The binder covers a largely nonpolar patch of β-sheet on a bacterial mannose-6-phosphate isomerase. Leucine, valine and isoleucine side chains share these strands with an arginine and other polar residues, and a neighbouring loop adds threonine, glutamine, glutamate and more leucine. The binder is a 63-residue miniprotein that meets this surface with strands, a loop and a helix.

Target sequence: MPAQPSIHHQPASEEYYFHEGCYILELLNSDTQPELSIARATVRPGVTTRWHQLEGITERYVIQQGSGRVEVGELQQAVSAGSVVVIPPGCRQRITNTGEADLVFLALCLPRFVPDAYVDLEKSTD

Starting binder sequence: GWSLRIFAFYEDGDDIVSADVFRDGEFVEQLRLNVDRATDEETREFARKMRKLDDLMAEAANQ

Backbone model:
Amino acid sequence: MPAQPSIHHQPASEEYYFHEGCYILELLNSDTQPELSIARATVRPGVTTRWHQLEGITERYVIQQGSGRVEVGELQQAVSAGSVVVIPPGCRQRITNTGEADLVFLALCLPRFVPDAYVDLEKSTD
Amino acid sequence: GWSLRIFAFYEDGDDIVSADVFRDGEFVEQLRLNVDRATDEETREFARKMRKLDDLMAEAANQ
């Protein structure tokens, strides 16, 4: 009987805060594999990420834990564990954690996420 | 319509992403990627199949 009841799936990178309003742990993102990246995103209770879009990237949120509300273009839907949200390139997006636990989801990006693709839509007017 | 059941889980310490694809409730195919061990070619193949699914699901959402 294994004595390992814990669940660990740790990538080589470390978790960081991304300015859209969530914590990111990159599970797969390499310039030698440009066709896909996978990150785990965590949004704390009550937080709404900033409006943004990704240039040239189709993103999919695969909700693993928690409950929230996603807004994609003109569409608004409640999400929970098992929900999958497909976000076309250049489509504005944000997600709100409407629950009391962390909202955790995988972000699958095809092609891989690069910082240059990120466009913050809640800009300064300066 | 098209539907997709995606799972993320451990298998022997590796992160696995698996997707079962259904059309009108009937299984069509399963996609799988070992995130920790996938070669560039396996990653490209997974991405290509996911892209095709994205197209199919986008068409269904616009119906």

All structures and binding effects described here are predicted by a model, and none is an experimental measurement. Each trial is compared with the reference, meaning the best design so far, which at first is the starting binder.

What does D15P do to the binder's second strand, where Asp15 only grazes the target's Gln10 and Leu27? The variant is predicted to bind more weakly and is set aside. It has no reliable pose from which to read new contacts. Proline lacks a backbone amide hydrogen and restricts the chain's shape, so it may distort the strand.

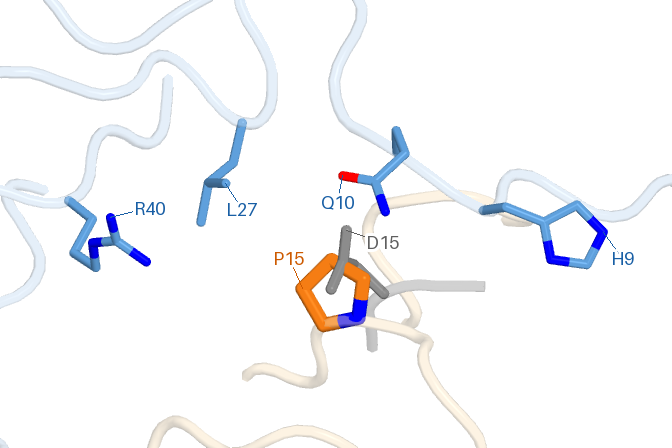
D15P is shown near target His9, Gln10, Leu27 and Arg40, with the old side chain gray, the new one orange and the target's residues blue. Here and below, any dashes link polar atoms that lie close in one sampled model; the text counts only contacts that most of the models share.

Met50 in the binder's helix rests against the target's Arg60, so how does M50E fare? Predicted binding is much weaker, and methionine stays. The variant cannot be placed on the target with confidence. Although glutamate seems a natural partner for arginine, leucines lie nearby, and burying a charge among them probably costs more than a salt bridge could repay.

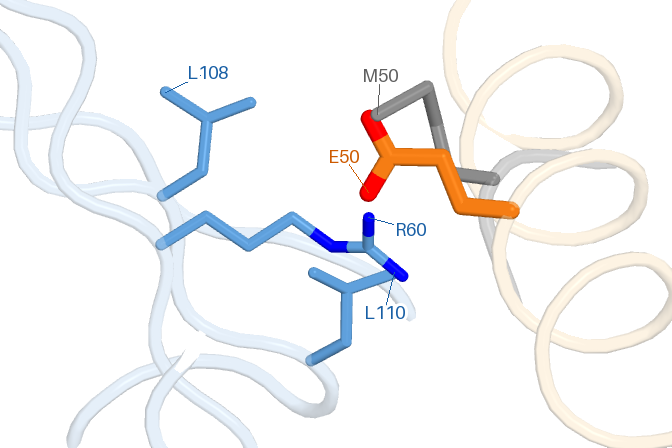
M50E is shown with target Arg60, Leu108 and Leu110.

What if M50Y puts an aromatic ring in place of that same methionine against target Arg60? This swap is predicted to be severely damaging and is dropped, again with an uncertain pose. Together, the glutamate and tyrosine results suggest that the site suits a flexible, nonpolar side chain and has little room for a rigid ring.

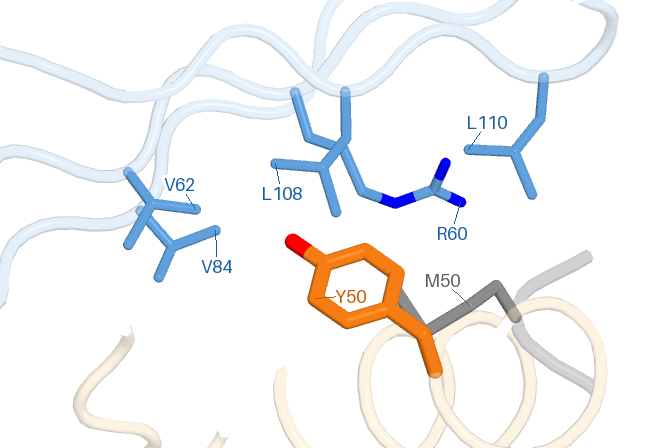
M50Y appears among target Arg60, Val62, Val84, Leu108 and Leu110.

How does I6L affect the binder's first strand, where Ile6 lies against target Val62 and Val84? Predicted binding is improved, and the variant becomes the reference. Leu6 keeps the valine contacts and also reaches target Arg60. Elsewhere, binder Ala8 now meets target Val62, and binder Asp15 forms a salt bridge with target Arg40. Moving the side chain's branch farther from the backbone may let the strand settle more closely.

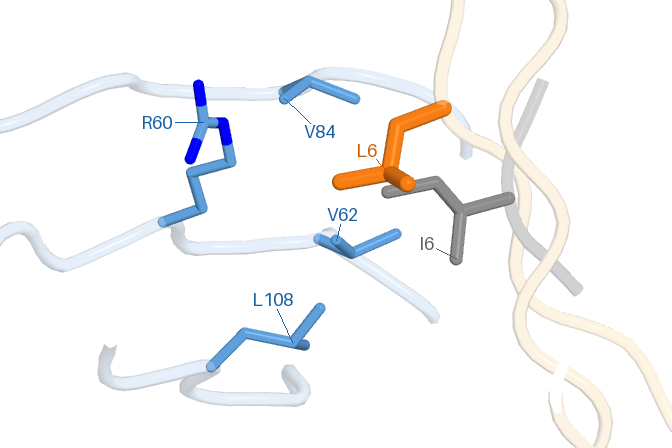
I6L is drawn with target Arg60, Val62, Val84 and Leu108.

What follows from L4M on the same strand, given that binder Leu4 only brushes target Arg60? The variant is predicted to bind more tightly, so Met4 is carried forward. Its contact with Arg60 is just as marginal as before, and the contacts do not explain the gain.

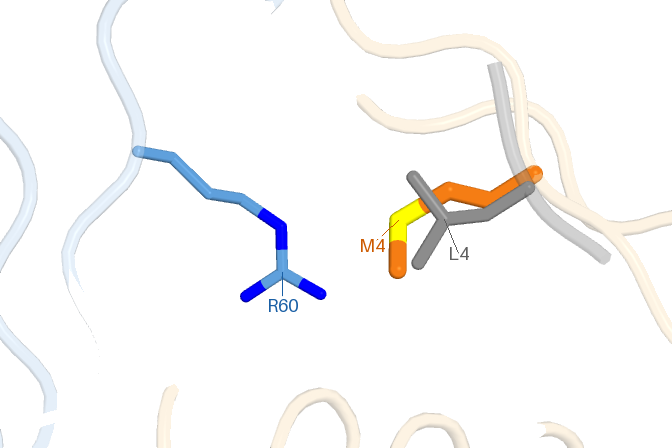
L4M is shown beside target Arg60.

Binder Ser18, on the second strand, has no lasting contact with the target, so what comes of S18A? The swap is predicted to be advantageous and joins the reference. Ala18 makes no lasting contact either, and binder Ala8 loses its contact with target Leu106. Nothing at the interface accounts for the benefit, which may be indirect.

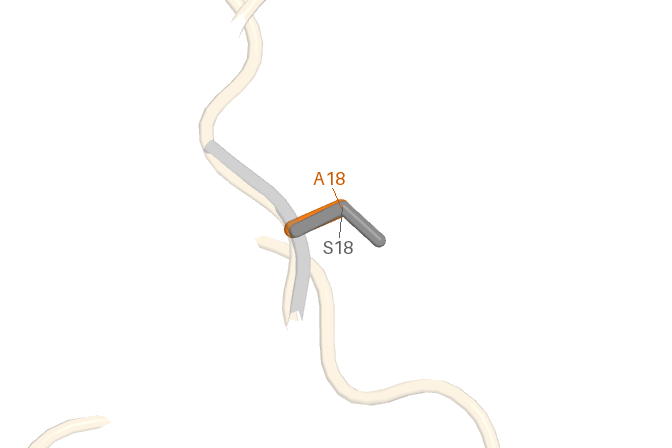
S18A is shown with no target residue close enough to draw.

What is the effect of D40A in the binder's helix, where Asp40 leans on target Gln33 and shares a backbone hydrogen bond with it? Predicted binding is reduced, and Asp40 is retained. Ala40 still touches Gln33, but the hydrogen bond is gone. A polar side chain may help position this end of the helix against the target's loop.

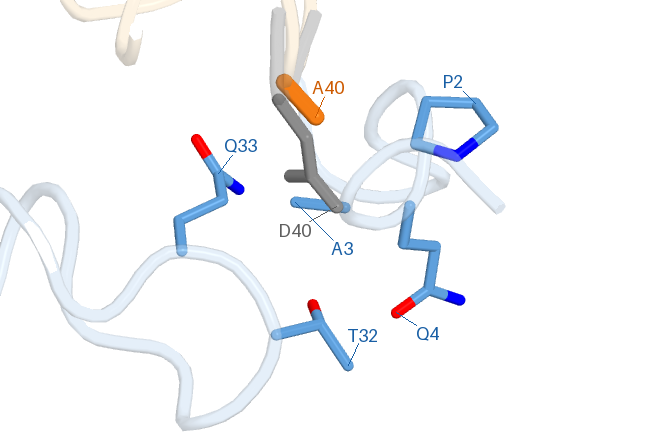
D40A appears with target Thr32 and Gln33, along with Pro2, Ala3 and Gln4.

How does R51M play out farther along the helix, where binder Arg51 makes only glancing contact with target Leu110? The variant is predicted to bind far more weakly and is discarded. Met51 still only skims Leu110, while the binder shifts on the target and its Val35 loses touch with target Leu27. Arginine may help maintain the binder's shape or orientation, since its direct contact seems too slight to explain the loss.

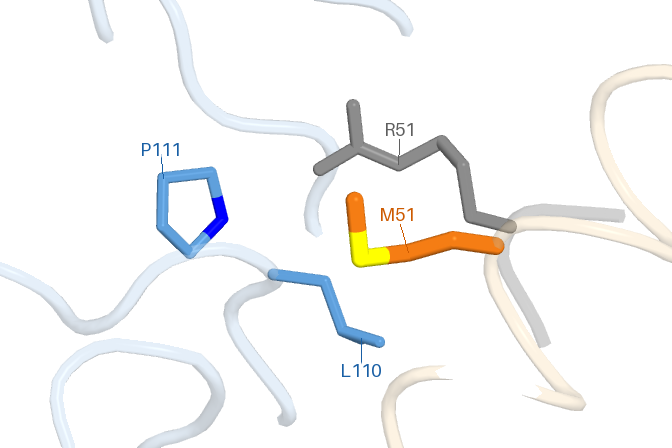
R51M is drawn near target Leu110 and Pro111.

What happens when D40E lengthens binder Asp40, the residue that touches target Gln33 and has a backbone hydrogen bond to it? Predicted binding is essentially unchanged, and the reference keeps aspartate. Glu40 stays against Gln33 and hydrogen-bonds to target Thr32 instead. Set beside the alanine result, this suggests that a polar link to the loop is useful and that either acid can support one.

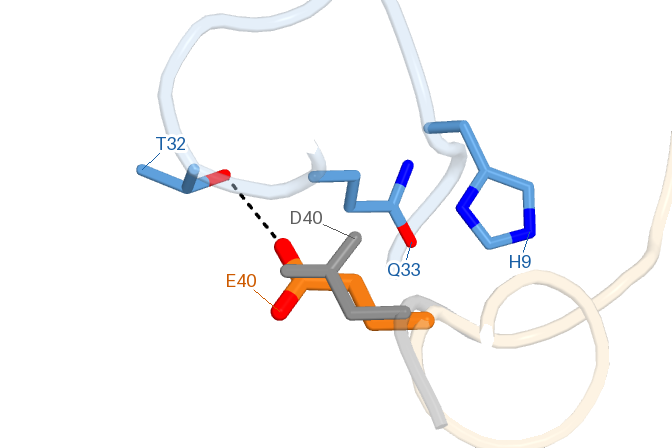
D40E is shown with target His9, Thr32 and Gln33.

Ala47 of the binder's helix sits against target Glu35, so what does A47V bring? Predicted binding is sharply reduced, and alanine stays. No dependable pose emerges. Valine's extra methyl groups probably crowd a spot where the helix passes close to the target, and its branched shape is also less suited to a helix.

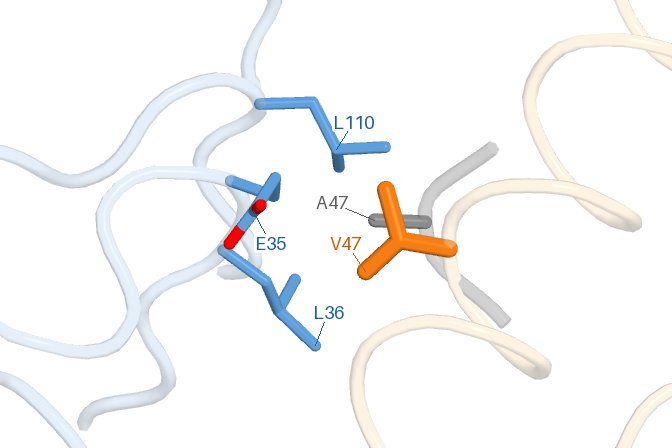
A47V appears beside target Glu35, Leu36 and Leu110.

How does the design respond to L6Y, with binder Leu6 now nestled among target Arg60, Val62, Val84 and Leu108? The swap is predicted to be highly damaging and is not kept. The variant's placement is too uncertain to assign contacts. With leucine ahead of isoleucine and far ahead of tyrosine, this pocket seems selective for shape, and a large ring with a polar tip probably overfills it.

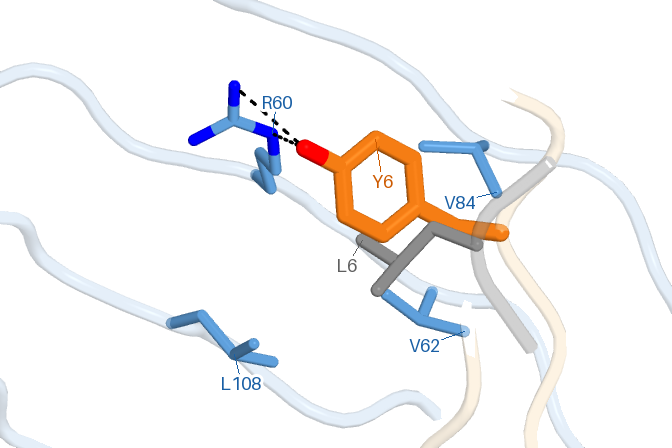
L6Y is drawn among target Arg60, Val62, Val84 and Leu108.

What does D15L/T43I do, when binder Asp15 grazes target Leu27 and Gln64, and binder Thr43 rests on target Gln33 and Leu36? Predicted binding is stronger, and both swaps enter the reference. Leu15 lies against target Leu106, while Ile43 keeps threonine's partners and adds target Leu28. Binder Val35 loses a contact with target Ile38. Better coverage of the target's leucines is a plausible reason, but this trial cannot divide the credit between the swaps.

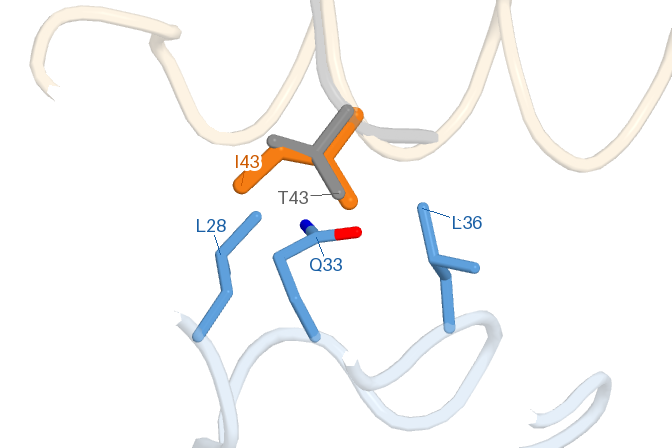
The T43I swap is shown with target Leu28, Gln33 and Leu36.

Asp54 in the binder's helix forms a salt bridge with target Arg60, so how does D54N compare? The variant is predicted to bind much more weakly, and Asp54 remains. Asn54 still hydrogen-bonds to Arg60, but the charge pairing is lost, as is the contact between binder Ile43 and target Gln33. Because asparagine is almost the same size as aspartate, the negative charge is probably what matters.

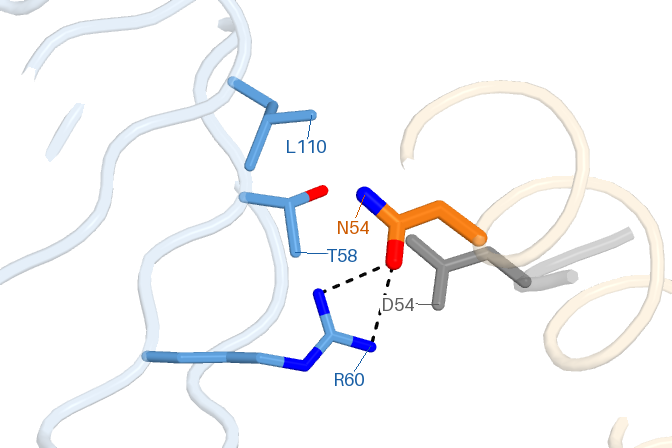
D54N appears with target Thr58, Arg60 and Leu110.

What about the same chemical change in the binder's loop, D36N, where Asp36 has no persistent target partner? The swap is predicted to be tolerated, with no clear gain, so the reference stands. Asn36 only brushes target His9. The charge here seems to matter little, presumably because it is not paired with one on the target.

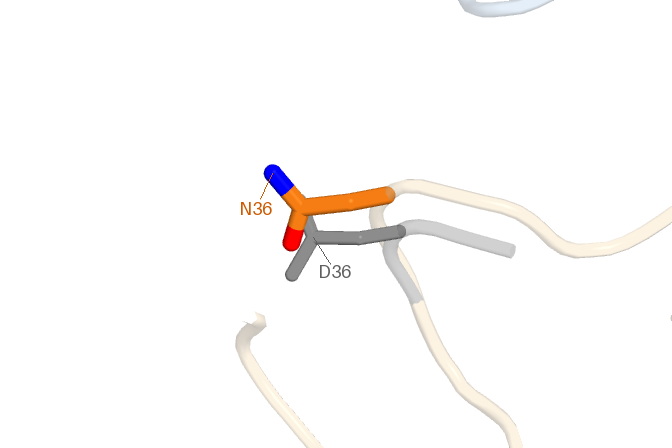
D36N is shown without target residues, as none is near enough to draw.

How does D54Q turn out, putting a longer amide where binder Asp54 pairs with target Arg60? Predicted binding is far weaker, and the swap is rejected. The model gives no trustworthy pose. Neither amide stands in for aspartate, which supports the inference that this position needs a charge to complement the arginine.

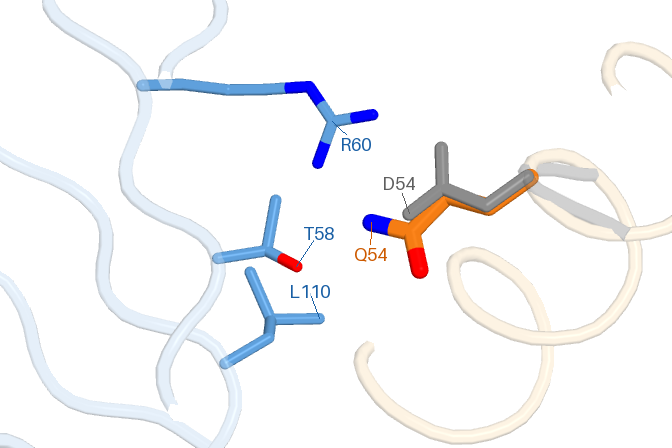
D54Q is laid onto the reference's pose, with target Thr58, Arg60 and Leu110.

What results from A18S/I43V, where binder Ala18 has no regular target contact and binder Ile43 meets target Leu28, Gln33 and Leu36? Predicted binding is about the same, and neither swap is adopted. Ser18 also lacks a regular contact, and Val43 keeps isoleucine's partners. Binder Val35 regains target Ile38, and binder Asp40 gains a hydrogen bond to target Thr32. Valine appears able to cover the same patch, although the two swaps could have offsetting effects.

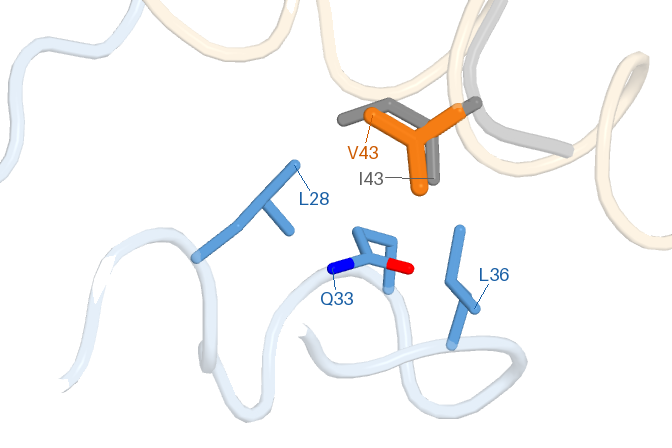
The I43V swap is drawn with target Leu28, Gln33 and Leu36.

And if I43H replaces the binder isoleucine that lies against target Leu28, Gln33 and Leu36? The variant is predicted to bind more weakly, so Ile43 stays. His43 keeps those neighbours and adds a hydrogen bond to the backbone of Leu36, while binder Leu6 picks up target Leu108. The added contacts bring no net benefit, perhaps because a polar ring suits the leucine patch less well than an aliphatic side chain does.

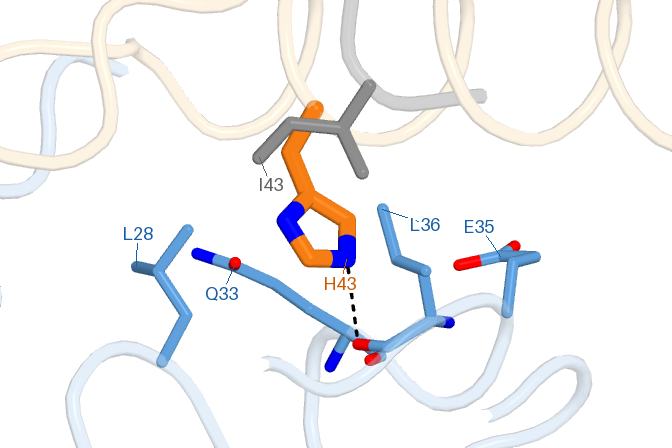
I43H appears among target Leu28, Gln33, Glu35 and Leu36.

Binder Leu15 touches target Leu106, so where does L15Q leave the design? Predicted binding is effectively unchanged, and leucine remains in the reference. Gln15 keeps the Leu106 contact and hydrogen-bonds to target Gln64, while binder Leu6 gains contact with target Leu108. The position seems to border both polar and nonpolar surface, so a hydrogen bond may make up for a less oily side chain.

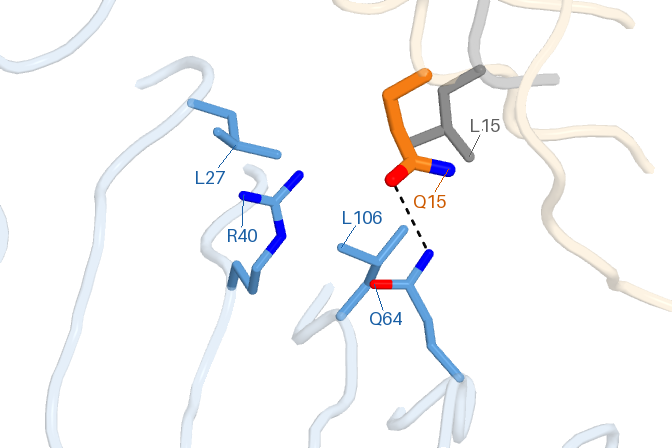
L15Q is shown with target Leu27, Arg40, Gln64 and Leu106.

What does F46R do in the binder's helix, where Phe46 presses against target Leu36? Predicted binding is greatly reduced, and phenylalanine is kept. Arg46 finds no stable partner on the target, and the binder moves from its earlier position. The ring probably helps seat the helix on the leucine, a role that a flexible, charged side chain fills poorly.

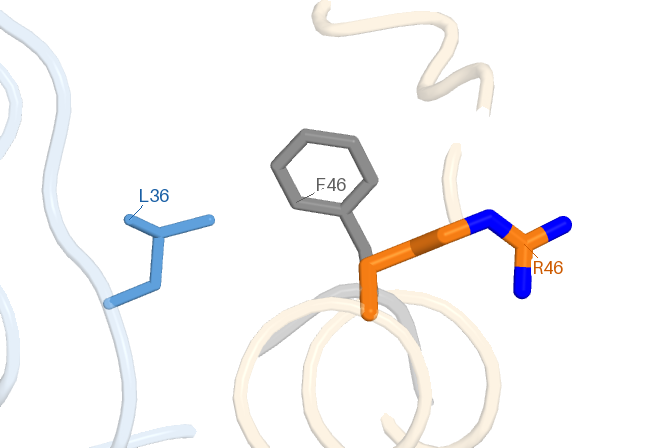
F46R is drawn beside target Leu36.

The best design overall carries L4M/I6L/D15L/S18A/T43I. It is predicted to bind much more tightly than the starting binder, and its interface is modelled with confidence.

Final binder sequence: GWSMRLFAFYEDGDLIVAADVFRDGEFVEQLRLNVDRATDEEIREFARKMRKLDDLMAEAANQ

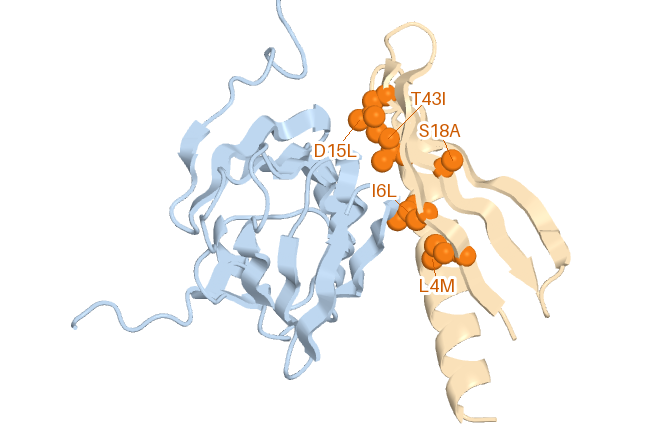
The whole final complex is shown with the target pale blue, the binder pale orange and the side chains that differ from the start as orange spheres.

The predictions favor a binder that covers the target's nonpolar patch with closely fitting side chains and offers a negative charge to target Arg60. Around that arginine, the binder does best with Asp54 for the salt bridge, a flexible Met50 that also reaches target Leu110, and Leu6 over target Val62 and Val84. Along the target's loop, the preferred binder residues are an aliphatic Ile43, a nonpolar Phe46 against target Leu36, a small Ala47 against target Glu35, and either acid at position 40. Binder Val35 and Arg44 also touch the target, at Leu28 and Glu35 respectively, but no trial varies them.

Binder Met4, Ala18 and especially Arg51 are favored for reasons their contacts leave unclear. There is more freedom at binder position 15, which accepts leucine or glutamine, and at 36, which accepts aspartate or asparagine. The predictions argue most strongly against neutral amides at 54, glutamate or tyrosine at 50, tyrosine at 6, valine at 47, arginine at 46 and methionine at 51. They also disfavor proline at 15, alanine at 40 and histidine at 43.